The starting design was a 65-residue helical minibinder directed at a response regulator from Cytophagales, or possibly a single domain of that protein.

Target sequence: METQFTNSESRPTVLLVDDDEEDRMLMRMALESMEMSVPVQEFESGEKLLSFLHQETNGSSTAALNSWIVILDKYMPGMSGFDTLQQIKENPLWQRIPIVLFVNTQNQGEMELCVDLGATVCISKPLYFEEIKELMRQVYQHWLAQTSATSAQNLPIQ

Starting binder sequence: SRQERLLMIADLILKPYIELEMPEEQIQEVIDTRRLAANDSSPATLEIVRNNLLAFFKLIQEKRQ

Structure prediction before any mutation:
Amino acid sequence: METQFTNSESRPTVLLVDDDEEDRMLMRMALESMEMSVPVQEFESGEKLLSFLHQETNGSSTAALNSWIVILDKYMPGMSGFDTLQQIKENPLWQRIPIVLFVNTQNQGEMELCVDLGATVCISKPLYFEEIKELMRQVYQHWLAQTSATSAQNLPIQ
Amino acid sequence: SRQERLLMIADLILKPYIELEMPEEQIQEVIDTRRLAANDSSPATLEIVRNNLLAFFKLIQEKRQ
């Protein structure tokens, strides 16, 4: 009997990191409007996201494979999105996690730092639901396809 | 504007309230909250509207689970 990958384990979980409940609500609504169930976990701070990542990867080399997409706001009290991004990218267990960081794209210094720290996408936070919906759709469909392809490698179909 | 954004959010919440067949009283609360924002753009009123809409959304999430 061949070992099989389950479809529920192949879907990426969106980790929404933003201190603003209204912005998180709009992003969750956008993800819920998709034609498939999207696993979502919300964090009100970078500190809470990092605590989650530590818990999920405790024991590092034996941790279950997780597929995460981080959507991160730069403008948070305390630990900024840049600080959070830096800590994620400095950890070998987490550095491959795709990260969408919302920055002021009109500020060249912010754009340069976002890119230099290794964010996957550096973009202005959309304000209106239809733009948020399109962004979430593009992000999720992109990484869903990559996660499914990785899981298909464990199937004996060639 | 803040008022326009909150009116948009109220409309986004009203649709699933109707689709999930929430109690008529609760649907009316969303309608009343929207009306409050439409009639008064003061910062104090809009903060009350925002907090109400956040609470309404949490009920949608509870119903869907």

The binder presented its first and third helices to the target. From helix 1, R5 formed salt bridges with target E22 and D23 and a hydrogen bond to the backbone of L127, while M8, I9 and L12 covered a largely nonpolar patch including target M25, L26, M29 and F129. From helix 3, L54 and F57 met target M25 and its neighbors, and R50, K58 and R64 paired with target carboxylates. All structures and outcomes described here were computed, with each effect resting on a model's assessment of the interface and none on measurement.

## Variant 1: R50->T + F57->L

Binder R50 formed salt bridges with target D20 and E22, and F57 lay against target M25, R28 and M29. The calculation strongly disfavored the variant and gave it no reliable placement. Threonine cannot supply a long, charged arm, and leucine covers less surface than an aromatic ring, so either loss may have been responsible.

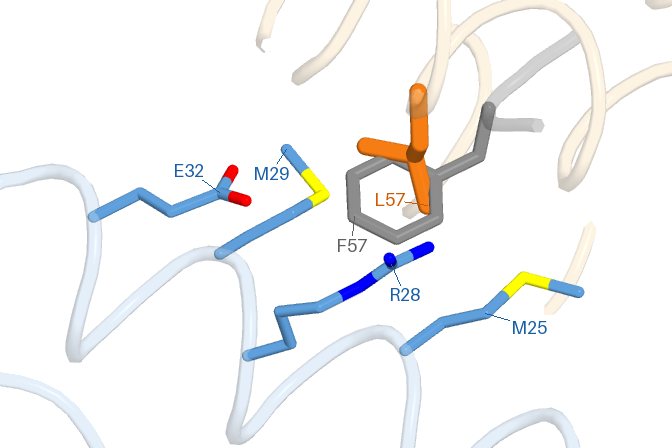
F57->L beside target M25, R28, M29 and E32, with the old side chain gray, the new one orange and target residues blue. Here and below, any dashes link polar atoms that lie close in one sampled model; the discussion ignores those that don't recur across predictions.

## Variant 2: L12->W + I13->G

In helix 1, L12 rested on target M29 and F129, while I13 only grazed M25 and M29. The pair was predicted to be very harmful, leaving the binding arrangement uncertain. Tryptophan may have been too bulky for the space, and glycine tends to destabilize helices.

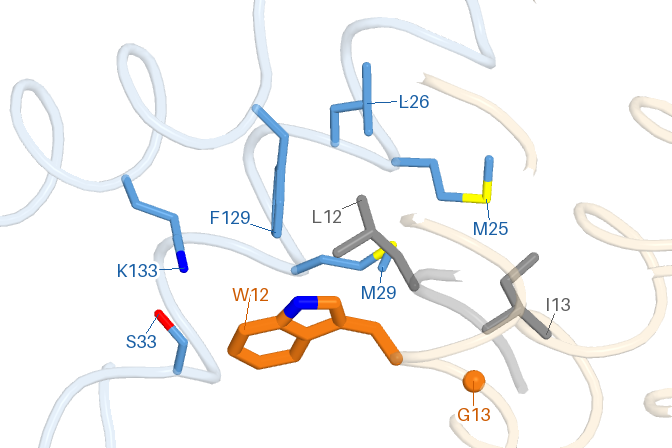
L12->W + I13->G near target M25, L26, M29 and F129.

## Variant 3: L54->I + F57->Y

Binder L54 contacted target E21 and M25, one turn from F57 and its partners M25, R28 and M29. The modelled interaction got stronger, and this variant became the current lead. I54 and Y57 kept those contacts, and the tyrosine hydroxyl added a hydrogen bond to target E32. A ring with a polar tip plausibly suited this border between methionines and charged residues, although isoleucine may also have contributed.

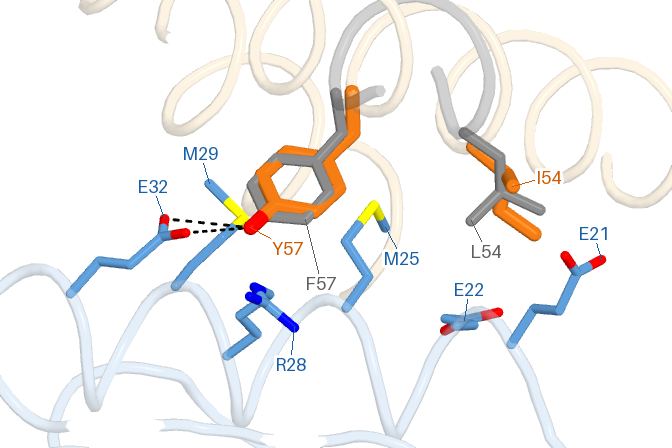
L54->I + F57->Y with target E21, M25, R28, M29 and E32.

## Variant 4: I13->M + I54->E

Binder I13 sat at the fringe of target M25 and M29, and I54 lay against E21 and M25. These replacements were expected to hurt badly, and no dependable complex emerged. Glutamate would bring a negative charge close to target E21 and remove nonpolar cover from M25, making it the likelier cause.

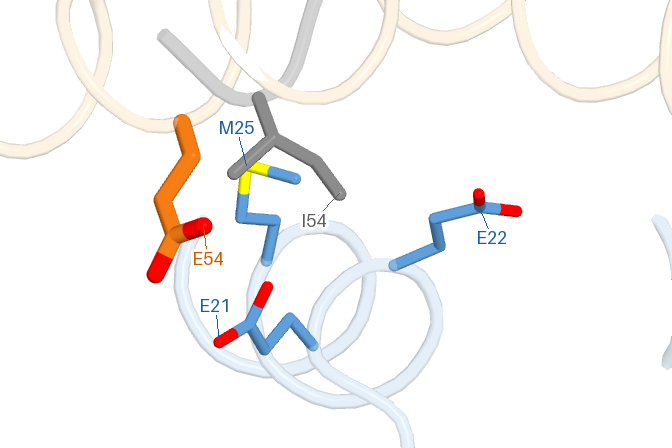
I54->E beside target E21, E22 and M25.

## Variant 5: R2->K + I13->R

Both binder residues were peripheral, with R2 brushing target E22 and I13 brushing M25 and M29. The calculation heavily disfavored the variant and could not place it with confidence. Lysine preserved the charge at position 2, so suspicion fell mainly on the arginine introduced beside the target's methionines.

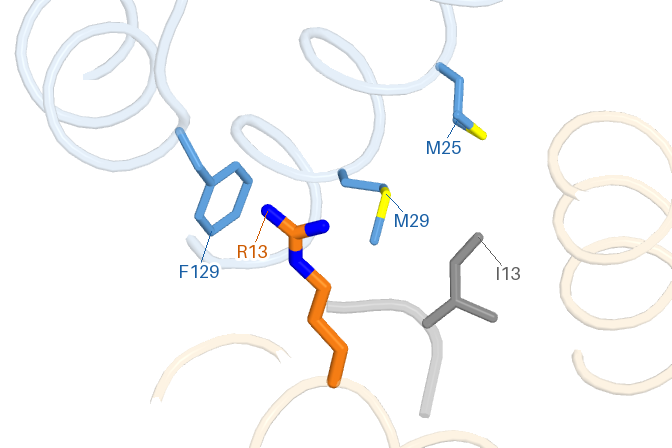
I13->R, laid onto the earlier design's pose, near target M25, M29 and F129.

## Variant 6: L12->V + I13->L

In the current lead, L12 contacted target F129, and I13 had only slight contact with M25 and M29. The replacements were predicted to be harmless but brought no gain, so the lead stood. V12 touched M29 and F129, and L13 settled against M29. This patch apparently accepted some reshuffling of aliphatic side chains.

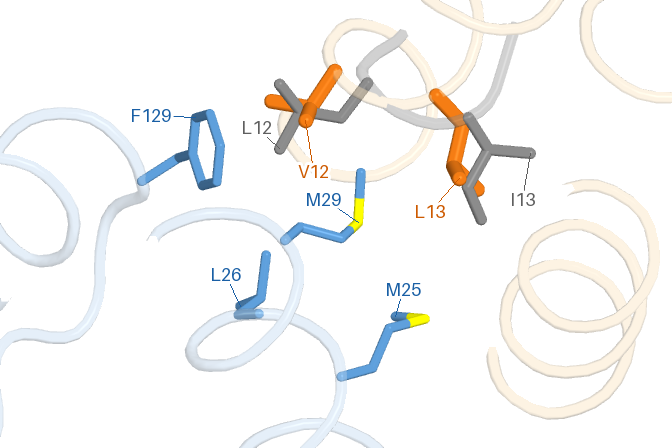
L12->V + I13->L against target M25, L26, M29 and F129.

## Variant 7: I13->L + N52->A

Here the replacement of the marginal I13 accompanied that of binder N52, which had no persistent target contact. The modelled interaction was essentially unchanged, and neither replacement was kept. L13 again met target M29, while A52 made no steady contact. An added nonpolar contact at the rim evidently did not guarantee a gain.

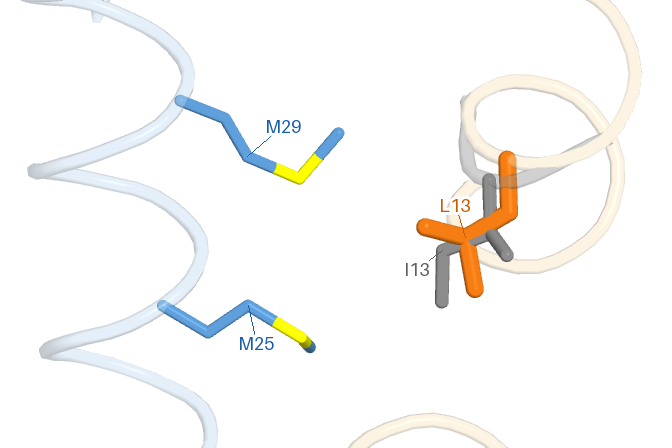
I13->L beside target M25 and M29.

## Variant 8: M8->K + R50->Q

Binder M8 lay against target L26, Y128 and F129, and R50 was paired with D20 and E22. The combination was predicted to be very harmful and yielded no credible pose. Glutamine cannot form salt bridges, and lysine would put a positive charge against a largely nonpolar surface. Their effects could not be separated.

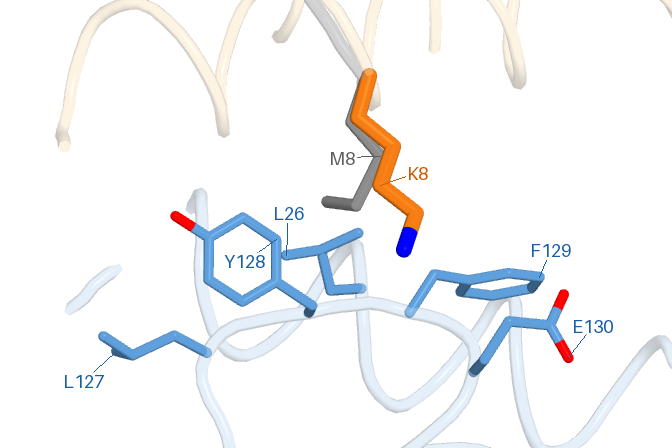
M8->K, laid onto the earlier design's pose, near target L26, Y128 and F129.

## Variant 9: R2->Q + I54->L

Binder R2 made glancing contact with target E22, and I54 touched E21 and M25. The modelled interaction got weaker. Q2 and L54 had the same partners as their predecessors, so the contacts did not explain the decline. Less positive charge near E22, or a subtly poorer fit of leucine, could have been involved.

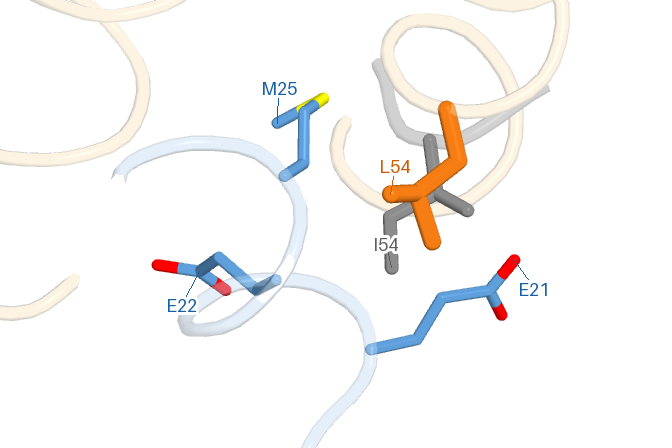
I54->L beside target E21, E22 and M25.

## Variant 10: R5->E + L53->Y

Binder R5 bridged target E22 and D23 and hydrogen-bonded to the L127 backbone, whereas L53 hardly reached M25. The variant was strongly disfavored by the calculation. E5 kept only a faint contact with L127, and Y53 remained marginal. Binder M8 also lost target L26 and F129, and I9 lost M25, suggesting that reversing the charge beside the acidic residues had loosened helix 1 more broadly.

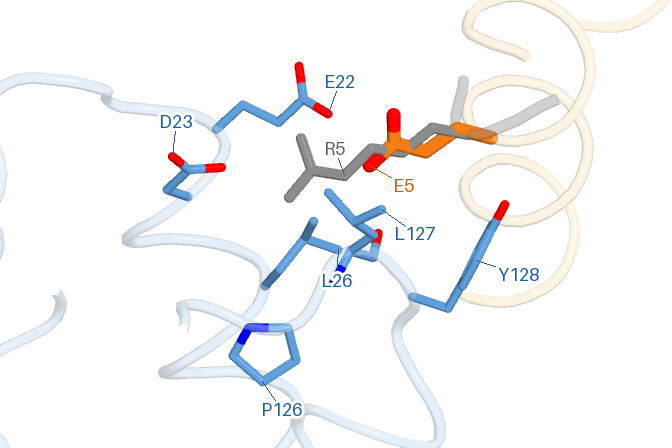
R5->E near target E22, D23 and L127.

## Variant 11: R2->F + R5->T

Of these binder arginines, R2 skimmed target E22, while R5 engaged E22, D23 and L127. Replacing them was expected to hurt greatly, and the model found no convincing arrangement. Threonine has neither the reach nor the charge to reproduce the R5 network, which was probably the larger loss.

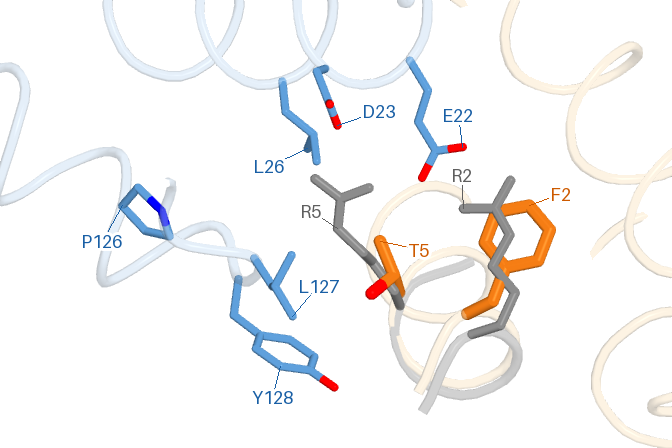
R2->F + R5->T, laid onto the earlier design's pose, near target E22, D23 and L127.

## Variant 12: R5->W + R50->N

Binder R5 and R50 converged on target E22 from different helices, with R5 also reaching D23 and R50 reaching D20. The modelled interaction got far weaker, and the binder's position became uncertain. Neither tryptophan nor asparagine carries a charge, so this acidic cluster presumably lost its main partners.

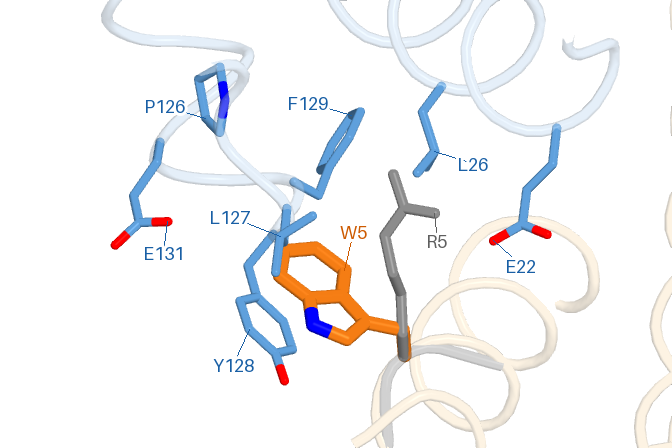
R5->W, laid onto the earlier design's pose, near target E22, L26, L127 and Y128.

## Variant 13: S41->P + Q61->E

Binder S41 lay in a loop without steady target contact, and Q61 in helix 3 lightly touched target R28 and E42. The pair was predicted to be harmful. P41 gained no contact, while E61 formed a salt bridge with R28 but came close to target E32 and E42. Repulsion from those carboxylates may have outweighed the new pairing, although proline could also have altered the loop.

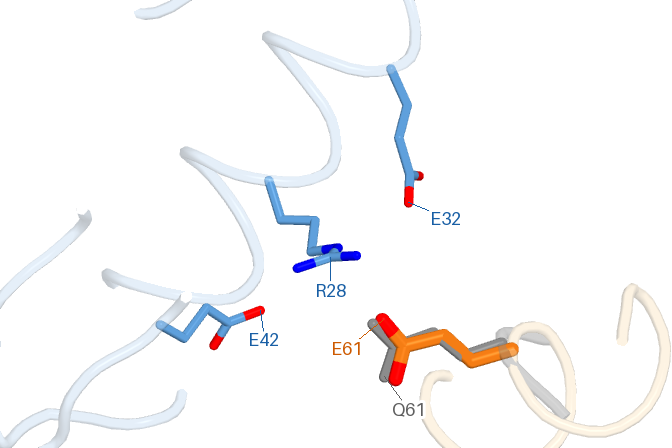
Q61->E among target R28, E32 and E42.

## Variant 14: L6->H + M8->E

Binder L6 just reached target E22, and M8 rested against L26, Y128 and F129. The calculation favored this variant, which became the current lead. H6 hydrogen-bonded to E22, and E8 hydrogen-bonded to the F129 backbone while staying against that residue. Binder E4 also gained a hydrogen bond to target Y128, and R5 fitted against E22 and L26. The new polar contacts may together have seated helix 1 more precisely.

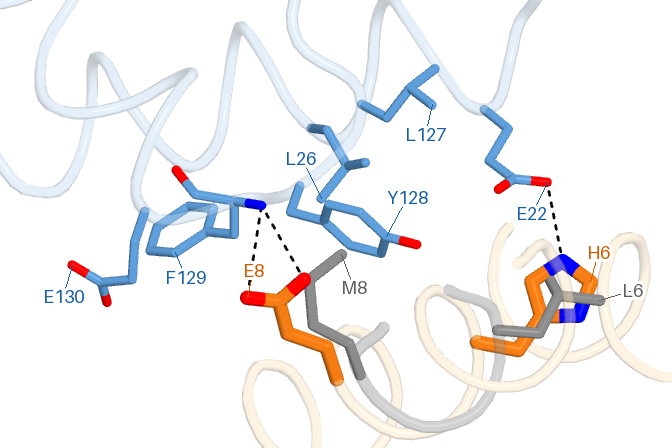
L6->H + M8->E with target E22, L26, Y128 and F129.

## Variant 15: E4->K + Q61->R

Binder E4 was hydrogen-bonded to target Y128, and Q61 made slight contact with R28. The replacements were predicted to be helpful and were carried forward as the current lead. K4 lay against Y128, and R61 against R28 despite their like charges, while binder R64 lost its salt bridge to target E32. These contacts did not clearly explain the gain. Added positive charge facing a mostly acidic site was one possibility.

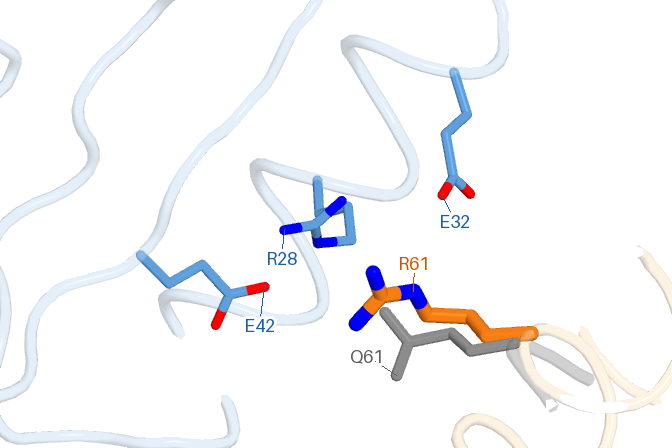
Q61->R among target R28, E32 and E42.

## Variant 16: R2->A + R50->K

Binder R2 still grazed target E22, and R50 formed salt bridges with D20 and E22. The modelled interaction got much weaker. A2 had no steady contact, and K50 kept the salt bridge to D20 but merely lay against E22. Arginine's broad guanidinium group can span neighboring carboxylates more readily than lysine's amine, a likely explanation, though the loss of R2 may have added to the effect.

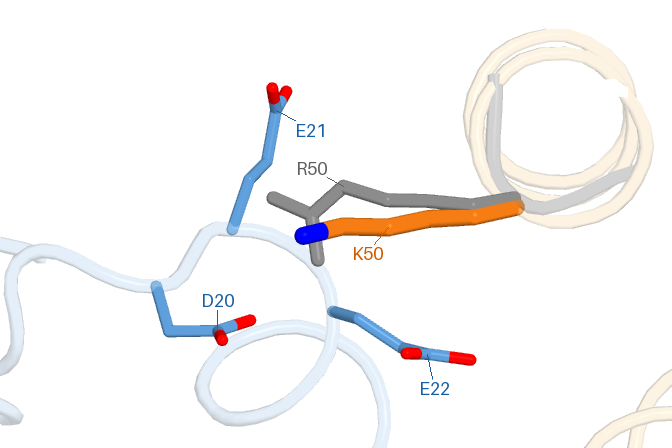
R50->K beside target D20, E21 and E22.

## Variant 17: E8->L + R61->E

Binder E8 touched target Y128 and hydrogen-bonded to the F129 backbone, while R61 lay alongside R28. The variant was predicted to be very harmful, with no trustworthy placement. Leucine's side chain could not preserve the hydrogen bond, and glutamate at position 61 would again face target E32 and E42. Both may have mattered.

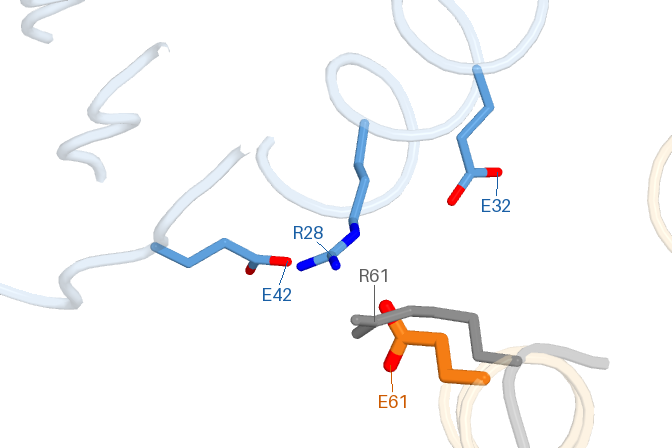
R61->E near target R28, E32 and E42.

## Variant 18: H6->L + R61->E

Binder H6 was hydrogen-bonded to target E22, and R61 contacted R28. The calculation strongly disfavored this pair. L6 only brushed E22, and R5 lost its close packing there. E61 formed a salt bridge with R28, and binder R64 regained its bridge to E32, but E61 also sat near target E32 and E42. The lost hydrogen bond and this crowding of negative charges probably outweighed the gains.

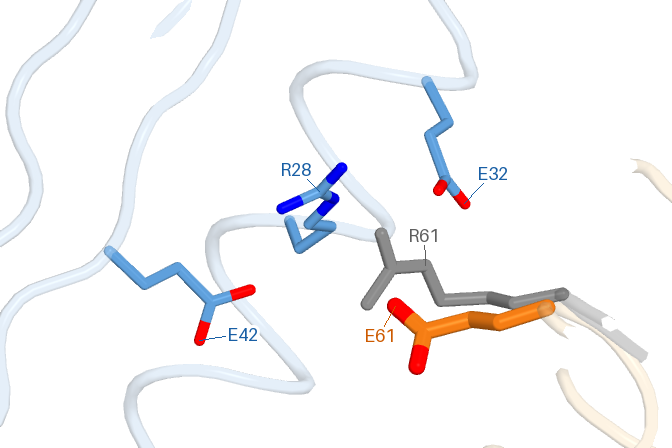
R61->E with target R28, E32 and E42.

## What the target wanted

The best design was variant 15, which carried E4->K + L6->H + M8->E + L54->I + F57->Y + Q61->R. Its interface was confidently modelled, and its predicted interaction was far stronger than that of the starting design.

Final binder sequence: SRQKRHLEIADLILKPYIELEMPEEQIQEVIDTRRLAANDSSPATLEIVRNNLIAFYKLIREKRQ

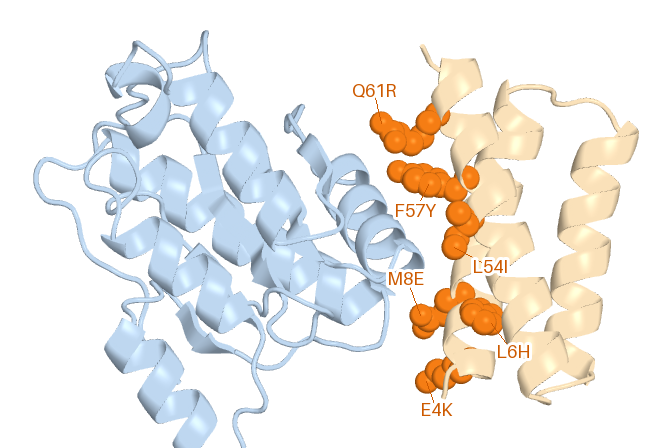
The final complex, with the target pale blue, the binder pale orange and side chains that differ from the start shown as orange spheres.

The predictions favored arginines at binder positions 5 and 50, facing target D20, E22 and D23, with K58 paired to E21 nearby. Every variant that replaced either arginine fared far worse, even with lysine at position 50, though each also carried another replacement.

Over target M25, L26, M29 and F129, the favored designs kept medium-sized aliphatic residues: I9, L12 and I54, with valine tolerated at position 12 and leucine at 13. Around that center they placed side chains able to hydrogen-bond, with Y57 reaching target E32, H6 reaching E22 and E8 reaching the F129 backbone. Long, basic K4 and R61 lay against target Y128 and R28. These residues arrived in pairs, so their individual contributions remained uncertain.

The predictions argued against tryptophan at position 12, glycine or arginine at 13, and glutamate at 5, 54 or 61, although none was tested alone. Position 61 offered the broadest lesson: a salt bridge to target R28 did not yield a better modelled interaction when the same carboxylate also had to sit beside E32 and E42.